The target is a Bacteroidota protein containing a regulator of ribonuclease activity B domain, and its sequence here may cover just one domain: MQTDLTQLKSIFIKMNEDGFDTKSSLKWSFYFIDTRKDKLELLFRELKDYNYVIEKFDFNKDDEWVLQVSKIDSLTPEKLHKRNIAFNELADFYDAKLYDGWDVEKL

The starting binder is a nanobody (VHH): QLQLVESGGGLVQAGGSLRLSCTASGSVYAMGWFRQGPGKEREFVAYIRWSSGSTYYADSVKGRFTISRDNAKNTLYLQMNSLKSEDTAVYYCAAVDADVPFLVVWGKGTRVTVSS

The predicted pose of the binder on its target:
């Protein structure tokens, strides 16, 4: 996943305009993709130790596994940018196809 | 910050064996080996989860390479057997830091050359 701090700052401004309170706790989701479930399970074992939970873990019609994990957190553009960089590296370490991105929802 | 010190690279004939080592300066969650051949992207070789010893291998090295660890020495190993010319690469040690969430640290690499 490509990540750009200036772009994230603009996204956070837009989110606040659309009624998200980005300074509050929100439910942040993160998506990992691979053709093999076992690689994503090993990646999740680490995420679990940092209080991430599985929201969804399904095999899609494109013959890929999609791991959606979530955490209730208070992120800034700077923190999310660092998280995106770290999750790209983590996907590479566990030999997952990619870290596909994030979304957020209100509690 | 976690640091990694690699050793064991060199020149070896096809069909031969070589053992790589990597010592970590601090606590690790997992460690692994990656490699980059001439003109190629860096590719995964193997990793080991530090606490359990669970291993995972790239298909291209299964049955030929063995990853292992020595907890007392905080050291990762890669035993490479039945080496092929396509195994020629710079081999990188990598670690997931146990104390800094999601931090991956990379070694400087050690060169392995497999001659015909």
């Amino acid at each position: 996943m490509q990540t750009d701090l200036t772009q994230l700052k603009s996204i956070f401004i837009k989110m606040n305009e659309d009624g998200f309170d980005t300074k509050s706790s929100l439910k942040w989701s993160f998506y990992f993709i691979d053709t093999r479930k076992d690689k994503l399970e090993l990646l999740f074992r680490e995420l679990k130790d940092y209080n991430y939970v599985i929201e969804k873990f399904d095999f899609n019609k494109d013959d890929e596994w999609v791991l959606q994990v979530s955490k209730i957190d208070s992120l800034t553009p700077e923190k999310l940018h660092k998280r995106n960089i770290a999750f790209n590296e983590l996907a590479d370490f566990y030999d997952a196809k990619l870290y596909d991105g994030w979304d957020v929802e209100k509690l | 910050q976690l640091q990694l010190v690699e050793s064991g690279g060199g020149l070896v004939q096809a069909g031969g064996s070589l053992r790589l080592s990597c010592t970590a300066s601090g606590s690790v969650y997992a460690m692994g080996w990656f490699r980059q051949g001439p003109g190629k992207e860096r590719e995964f070789v193997a990793y080991i989860r530090w606490s359990s010893g669970s291993t995972y291998y790239a298909d291209s090295v299964k049955g030929r390479f063995t990853i292992s660890r020595d907890n007392a020495k905080n050291t990762l190993y890669l035993q490479m057997n039945s080496l092929k010319s396509e195994d020629t690469a710079v081999y990188y040690c990598a670690a997931v830091d146990a104390d800094v969430p999601f931090l991956v640290v990379w070694g400087k690499g050690t060169r392995v050359t497999v001659s015909s």

The site is mostly helical. The target offers a nonpolar surface that includes L42, Y50, F87, L90, F93 and Y94, along with charged residues such as R36, R45, E46, D49 and E89. Numbering is sequential along each chain and follows no antibody scheme. Every structure and every effect on binding below comes from computation, with no experiment behind it. Each step makes one mutation in the baseline, the best design so far, and only an improvement is carried forward.

Step 1 is V100I, at a binder valine that makes no lasting contact with the target. Predicted binding is essentially unchanged. Isoleucine finds no partner either, so its extra carbon probably has nothing to act on.

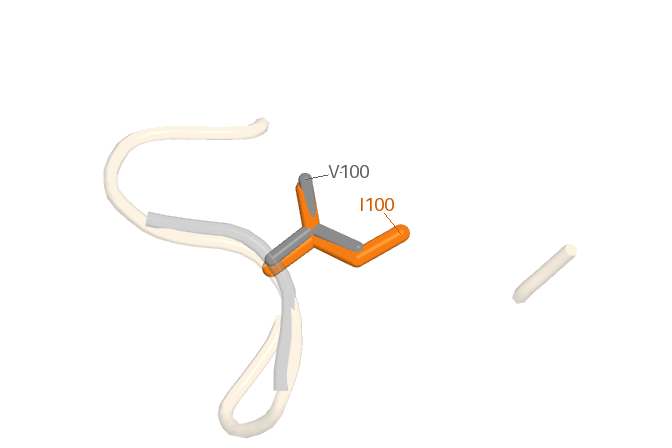
V100I, with the old side chain in gray and the new one in orange; target residues, blue in the close-ups, are too distant to appear here. These views use one predicted model apiece and draw its polar contacts as dashes; the description keeps to bonds found in a majority of the models.

In step 2, G32R replaces a binder glycine that only grazes target F93. Predicted affinity falls sharply. The variant cannot be placed on the target with confidence, so there are no new contacts to read, but a long, charged side chain may simply not fit where glycine sat.

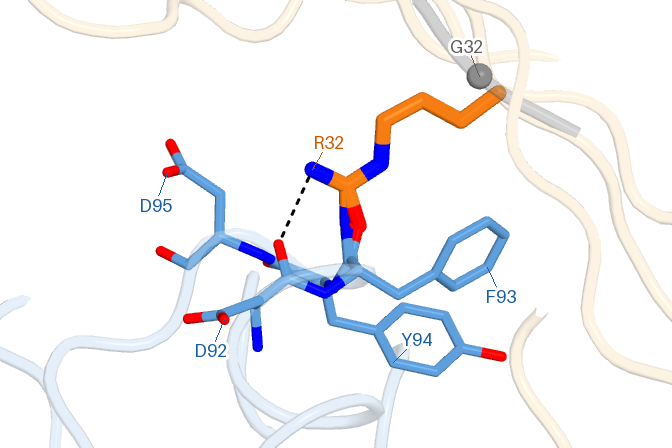
G32R, with target D92, F93, Y94 and D95.

Step 3, S52D, changes a binder serine with no stable partner on the target. The variant comes out ahead in the prediction and becomes the baseline. The aspartate forms a salt bridge with target R45, and this charge pairing is the likely source of the gain. Elsewhere, binder D59 now pairs with target R36, binder Y56 reaches target L42, and binder F102 meets target E46.

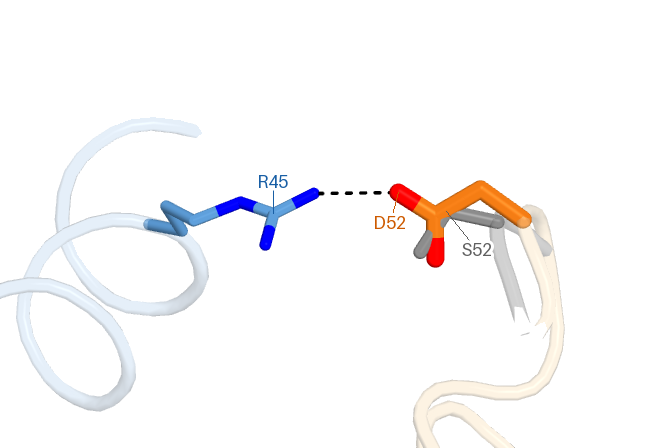
S52D beside target R45.

Binder A30 rests against target F93, and step 4 enlarges it with A30V. The predicted effect is negative. Valine still touches F93, but the salt bridge from binder D59 to target R36 and the hydrogen bond from binder W106 to target E89 are lost. The added bulk may nudge the whole nanobody out of position.

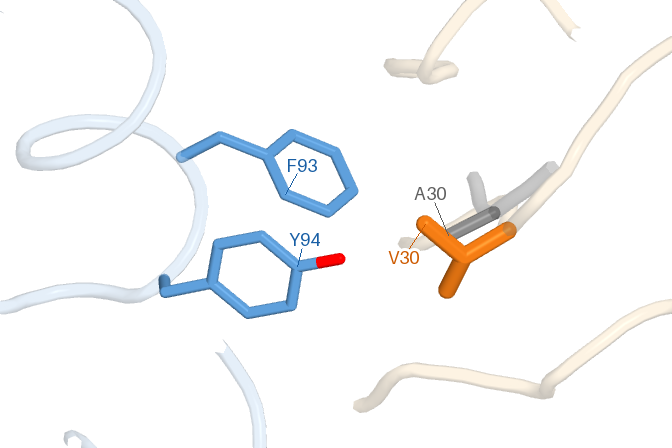
A30V, with target F93 and Y94.

Step 5 makes M31V in the next binder residue, which has only marginal contact with target F93. The mutation is predicted to be neutral and is not kept. Valine is just as peripheral to the interface as methionine was.

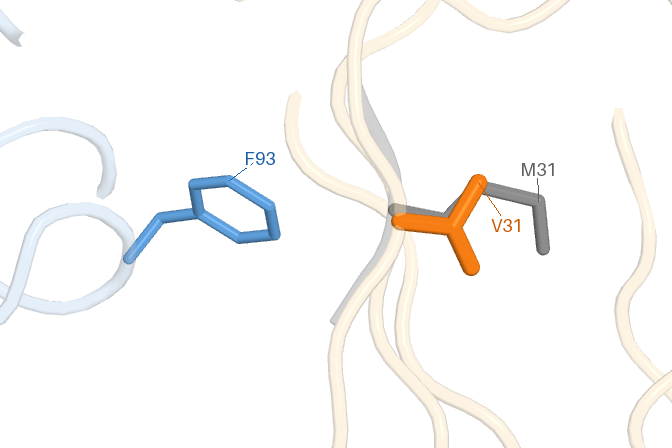
M31V near target F93.

In step 6, V96K puts a lysine where the binder's valine lies against target L90 and F93. Predicted binding is reduced. Lysine keeps the F93 contact and makes a salt bridge with target E46, but it leaves L90. Binder V104 also loses L90, and binder F102 loses target R83. The new ion pair apparently does not repay the disturbed packing.

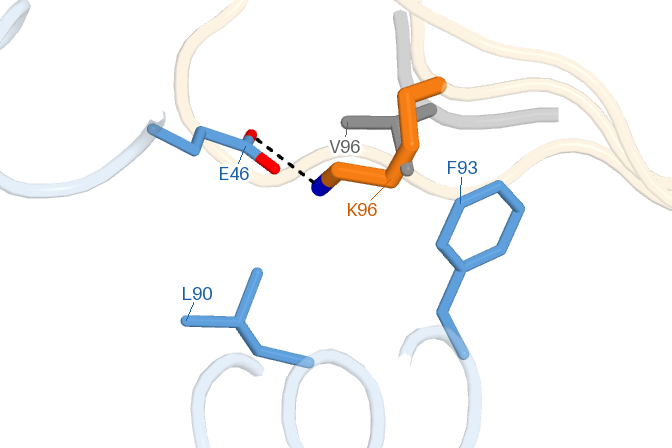
V96K among target E46, L90 and F93.

Step 7, V96D, gives the opposite charge to the same valine beside target L90 and F93. This variant comes out far behind in the prediction, and no reliable binding geometry emerges. A short carboxylate would probably have to shed water against nonpolar side chains while sitting near the acidic target E46. Together, the two substitutions suggest that this position is best left uncharged.

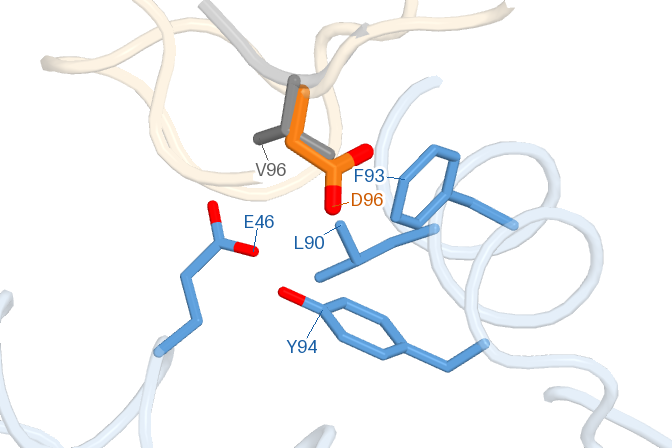
V96D laid onto the earlier design's pose, with target E46, L90, F93 and Y94.

Step 8 is F102L. The binder's phenylalanine is nestled among target E46, L47, Y50, Y52, R83, F87 and L90. With the mutation, predicted affinity falls. Leucine holds on to target Y50, Y52, F87 and L90 but no longer reaches the rest, as though it were too small to fill this aromatic-lined pocket.

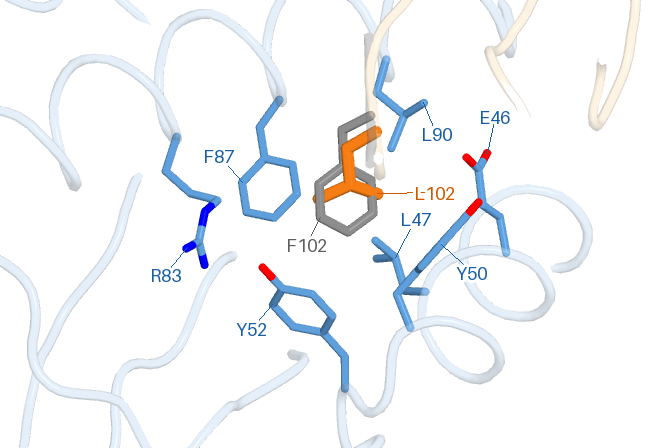
F102L, surrounded by target E46, L47, Y50, Y52, R83, F87 and L90.

In step 9, R49F replaces a binder arginine that forms a salt bridge with target D49 while lying against the like-charged target R45. The mutation is predicted to be beneficial, and it joins S52D in the baseline. The phenyl ring sits against target L42, R45 and Y94, and binder S51 gains a hydrogen bond to R45, although binder F102 loses touch with target L90. Relief of charge repulsion and new nonpolar packing seem to outweigh the lost salt bridge.

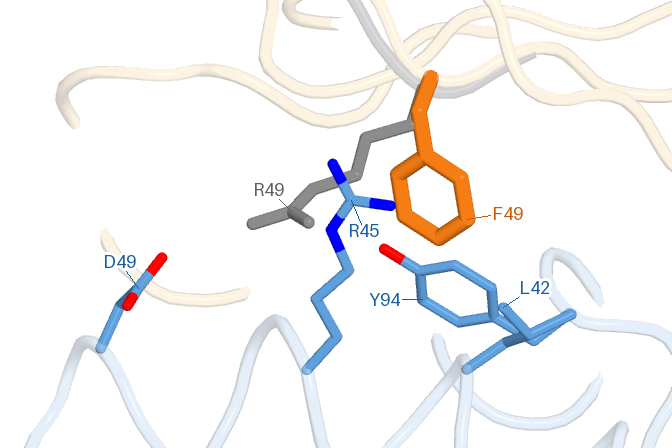
R49F, with target L42, R45, D49 and Y94.

Step 10, F102W, enlarges the binder ring that now contacts target L47, Y50, Y52, R83 and F87. The variant comes out behind in the prediction. Tryptophan keeps all those partners, adds target E46 and L90, and makes a backbone hydrogen bond to E46, so the local contacts do not explain the result. The bond from binder S51 to target R45 disappears, which may mean that accommodating the larger ring shifts the binder.

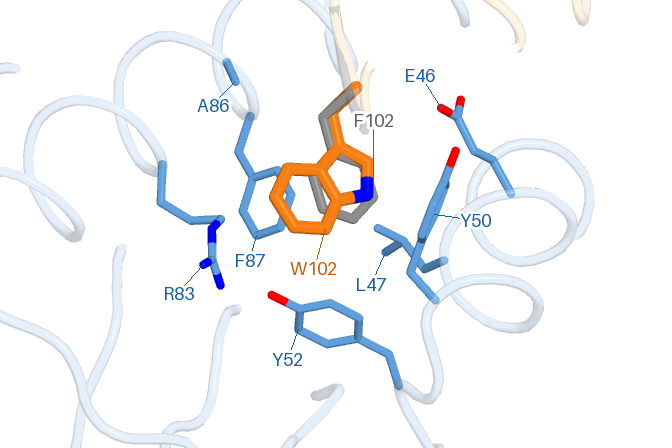
F102W among target E46, L47, Y50, Y52, R83, A86 and F87.

Step 11 repeats F102L on the current baseline, where the phenylalanine has the same neighbors as in step 10. Predicted binding is again reduced. Leucine touches only target Y50, F87 and L90, while binder F34 loses target D92 and binder S51 loses target R45. With both a smaller and a larger residue trailing it, phenylalanine looks like the closest match to the pocket.

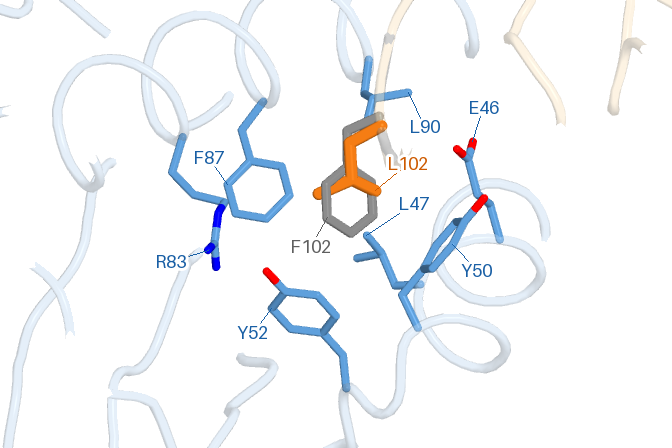
F102L, with target residues including L47, Y50, Y52, R83 and F87.

In step 12, F49L swaps the binder ring lying on target L42, R45 and Y94 for a branched aliphatic side chain. The change is predicted to be deleterious. Leucine merely brushes those residues. Removing the original positive charge is therefore probably only part of what phenylalanine achieves here, and its reach and flat face seem to matter too.

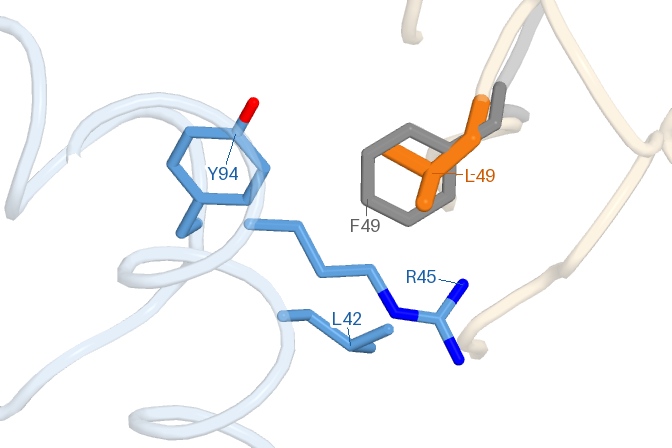
F49L beside target L42, R45 and Y94.

Step 13 is S51Y, at the binder serine that hydrogen-bonds to target R45. Predicted affinity falls. Tyrosine gives up that bond and settles on no other part of the target, presumably because its hydroxyl is carried too far out to stand in for serine's.

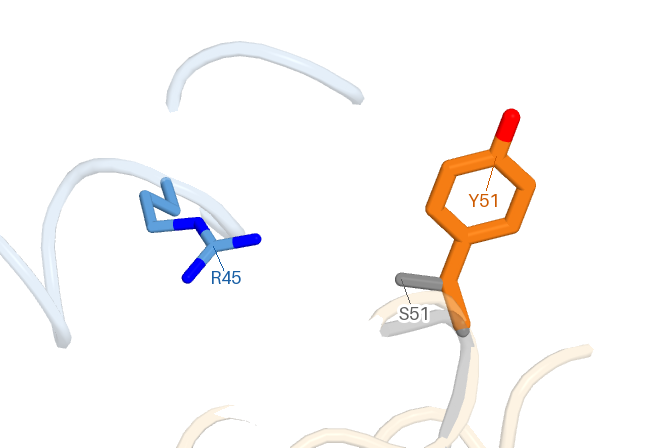
S51Y, with target R45.

With A30F, step 14 returns to the binder alanine against target F93. The predicted effect is strongly negative. The new ring touches target F93 and Y94, and other contacts appear, including a hydrogen bond from binder Y47 to the backbone of target F93. However, binder F49 loses target Y94, binder F34 loses target D92, and binder S51 loses target R45. As with valine, but more severely, extra volume here seems to disrupt a close fit.

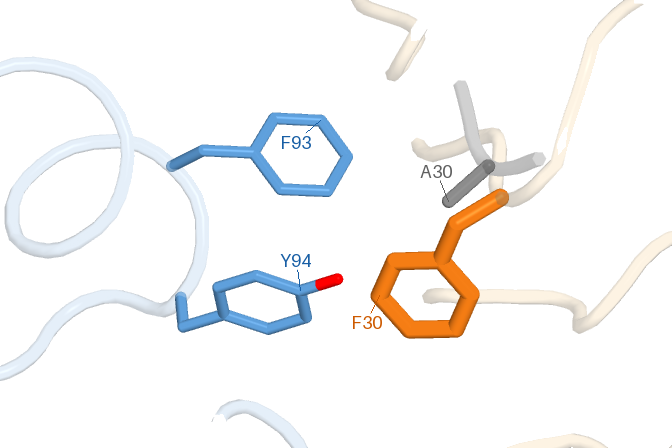
A30F next to target F93 and Y94.

Step 15 retries M31V, now with R49F present; the binder's methionine still only skims target F93. This time the variant comes out behind in the prediction. Valine makes the same faint contact, but the hydrogen bond from binder S51 to target R45 is lost. That bond was absent from the baseline in step 5, which could explain why the same mutation was neutral there.

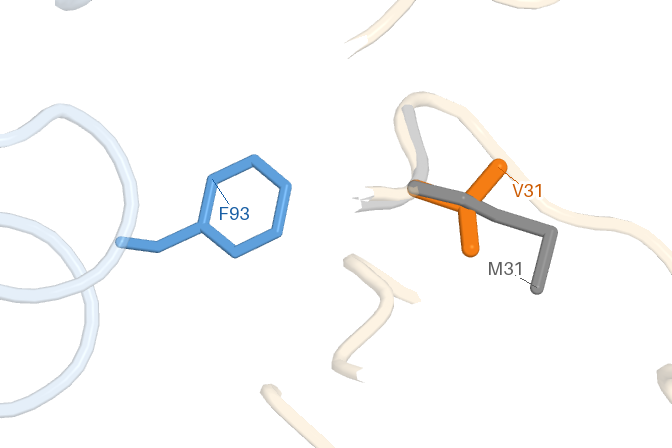
M31V, with target F93.

In step 16, S54Y replaces another binder serine that hydrogen-bonds to target R45. Predicted binding is improved, and the mutation is kept. Tyrosine trades the hydrogen bond for packing against target L42, while binder Y56 gains both packing and a hydrogen bond with target D38. Unlike the tyrosine at binder position 51, this one finds a nonpolar surface, which probably more than covers the loss.

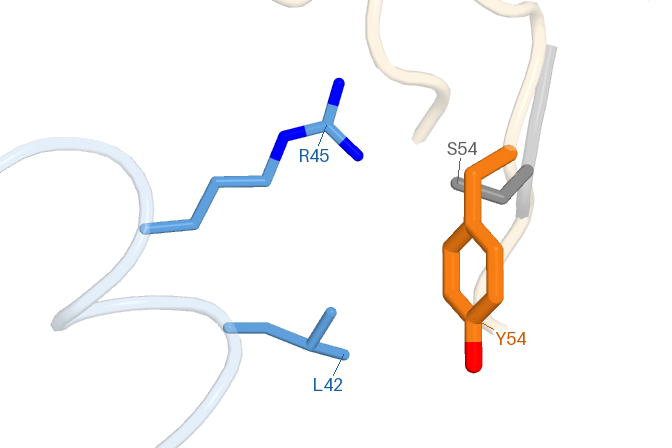
S54Y near target L42 and R45.

The best design is S52D/R49F/S54Y, which comes out far ahead of the start in the prediction and has a confidently modelled interface: QLQLVESGGGLVQAGGSLRLSCTASGSVYAMGWFRQGPGKEREFVAYIFWSDGYTYYADSVKGRFTISRDNAKNTLYLQMNSLKSEDTAVYYCAAVDADVPFLVVWGKGTRVTVSS

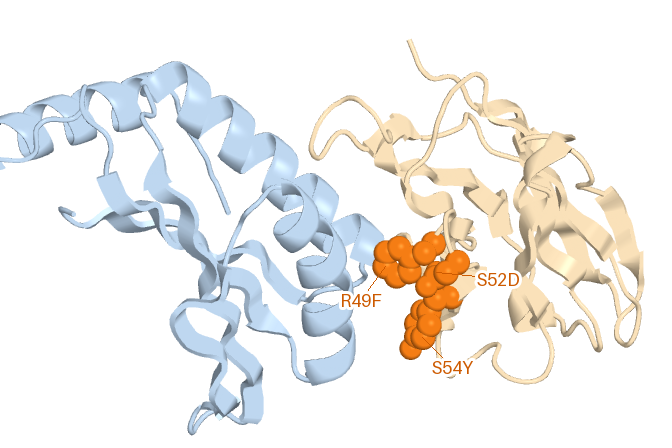
The whole final complex, with the target in pale blue, the binder in pale orange and the side chains that differ from the start as orange spheres.

For this target, the predictions favor preserving the binder's nonpolar contacts and building up those around target L42 and R45, where all the gains arise. There they favor phenylalanine at binder position 49 and tyrosine at 54 to cover L42, with serine at 51 and aspartate at 52 to engage R45. In the rest of the interface, binder 102 does best as phenylalanine in the pocket around target Y50 and F87. Against target F93, binder 30 does best as a small alanine and 96 as a nonpolar valine. Binder Y29, Y56, D59 and W106 supply further polar contacts in the model, though no step tests them.

The predictions argue against bulk at binder 30, arginine at 32, either charge at 96, leucine at 49 or 102, tryptophan at 102, and a positive side chain at 49 beside target R45. They also disfavor giving up the hydrogen bond from binder S51, and an added contact is not expected to help when it unsettles the fit elsewhere.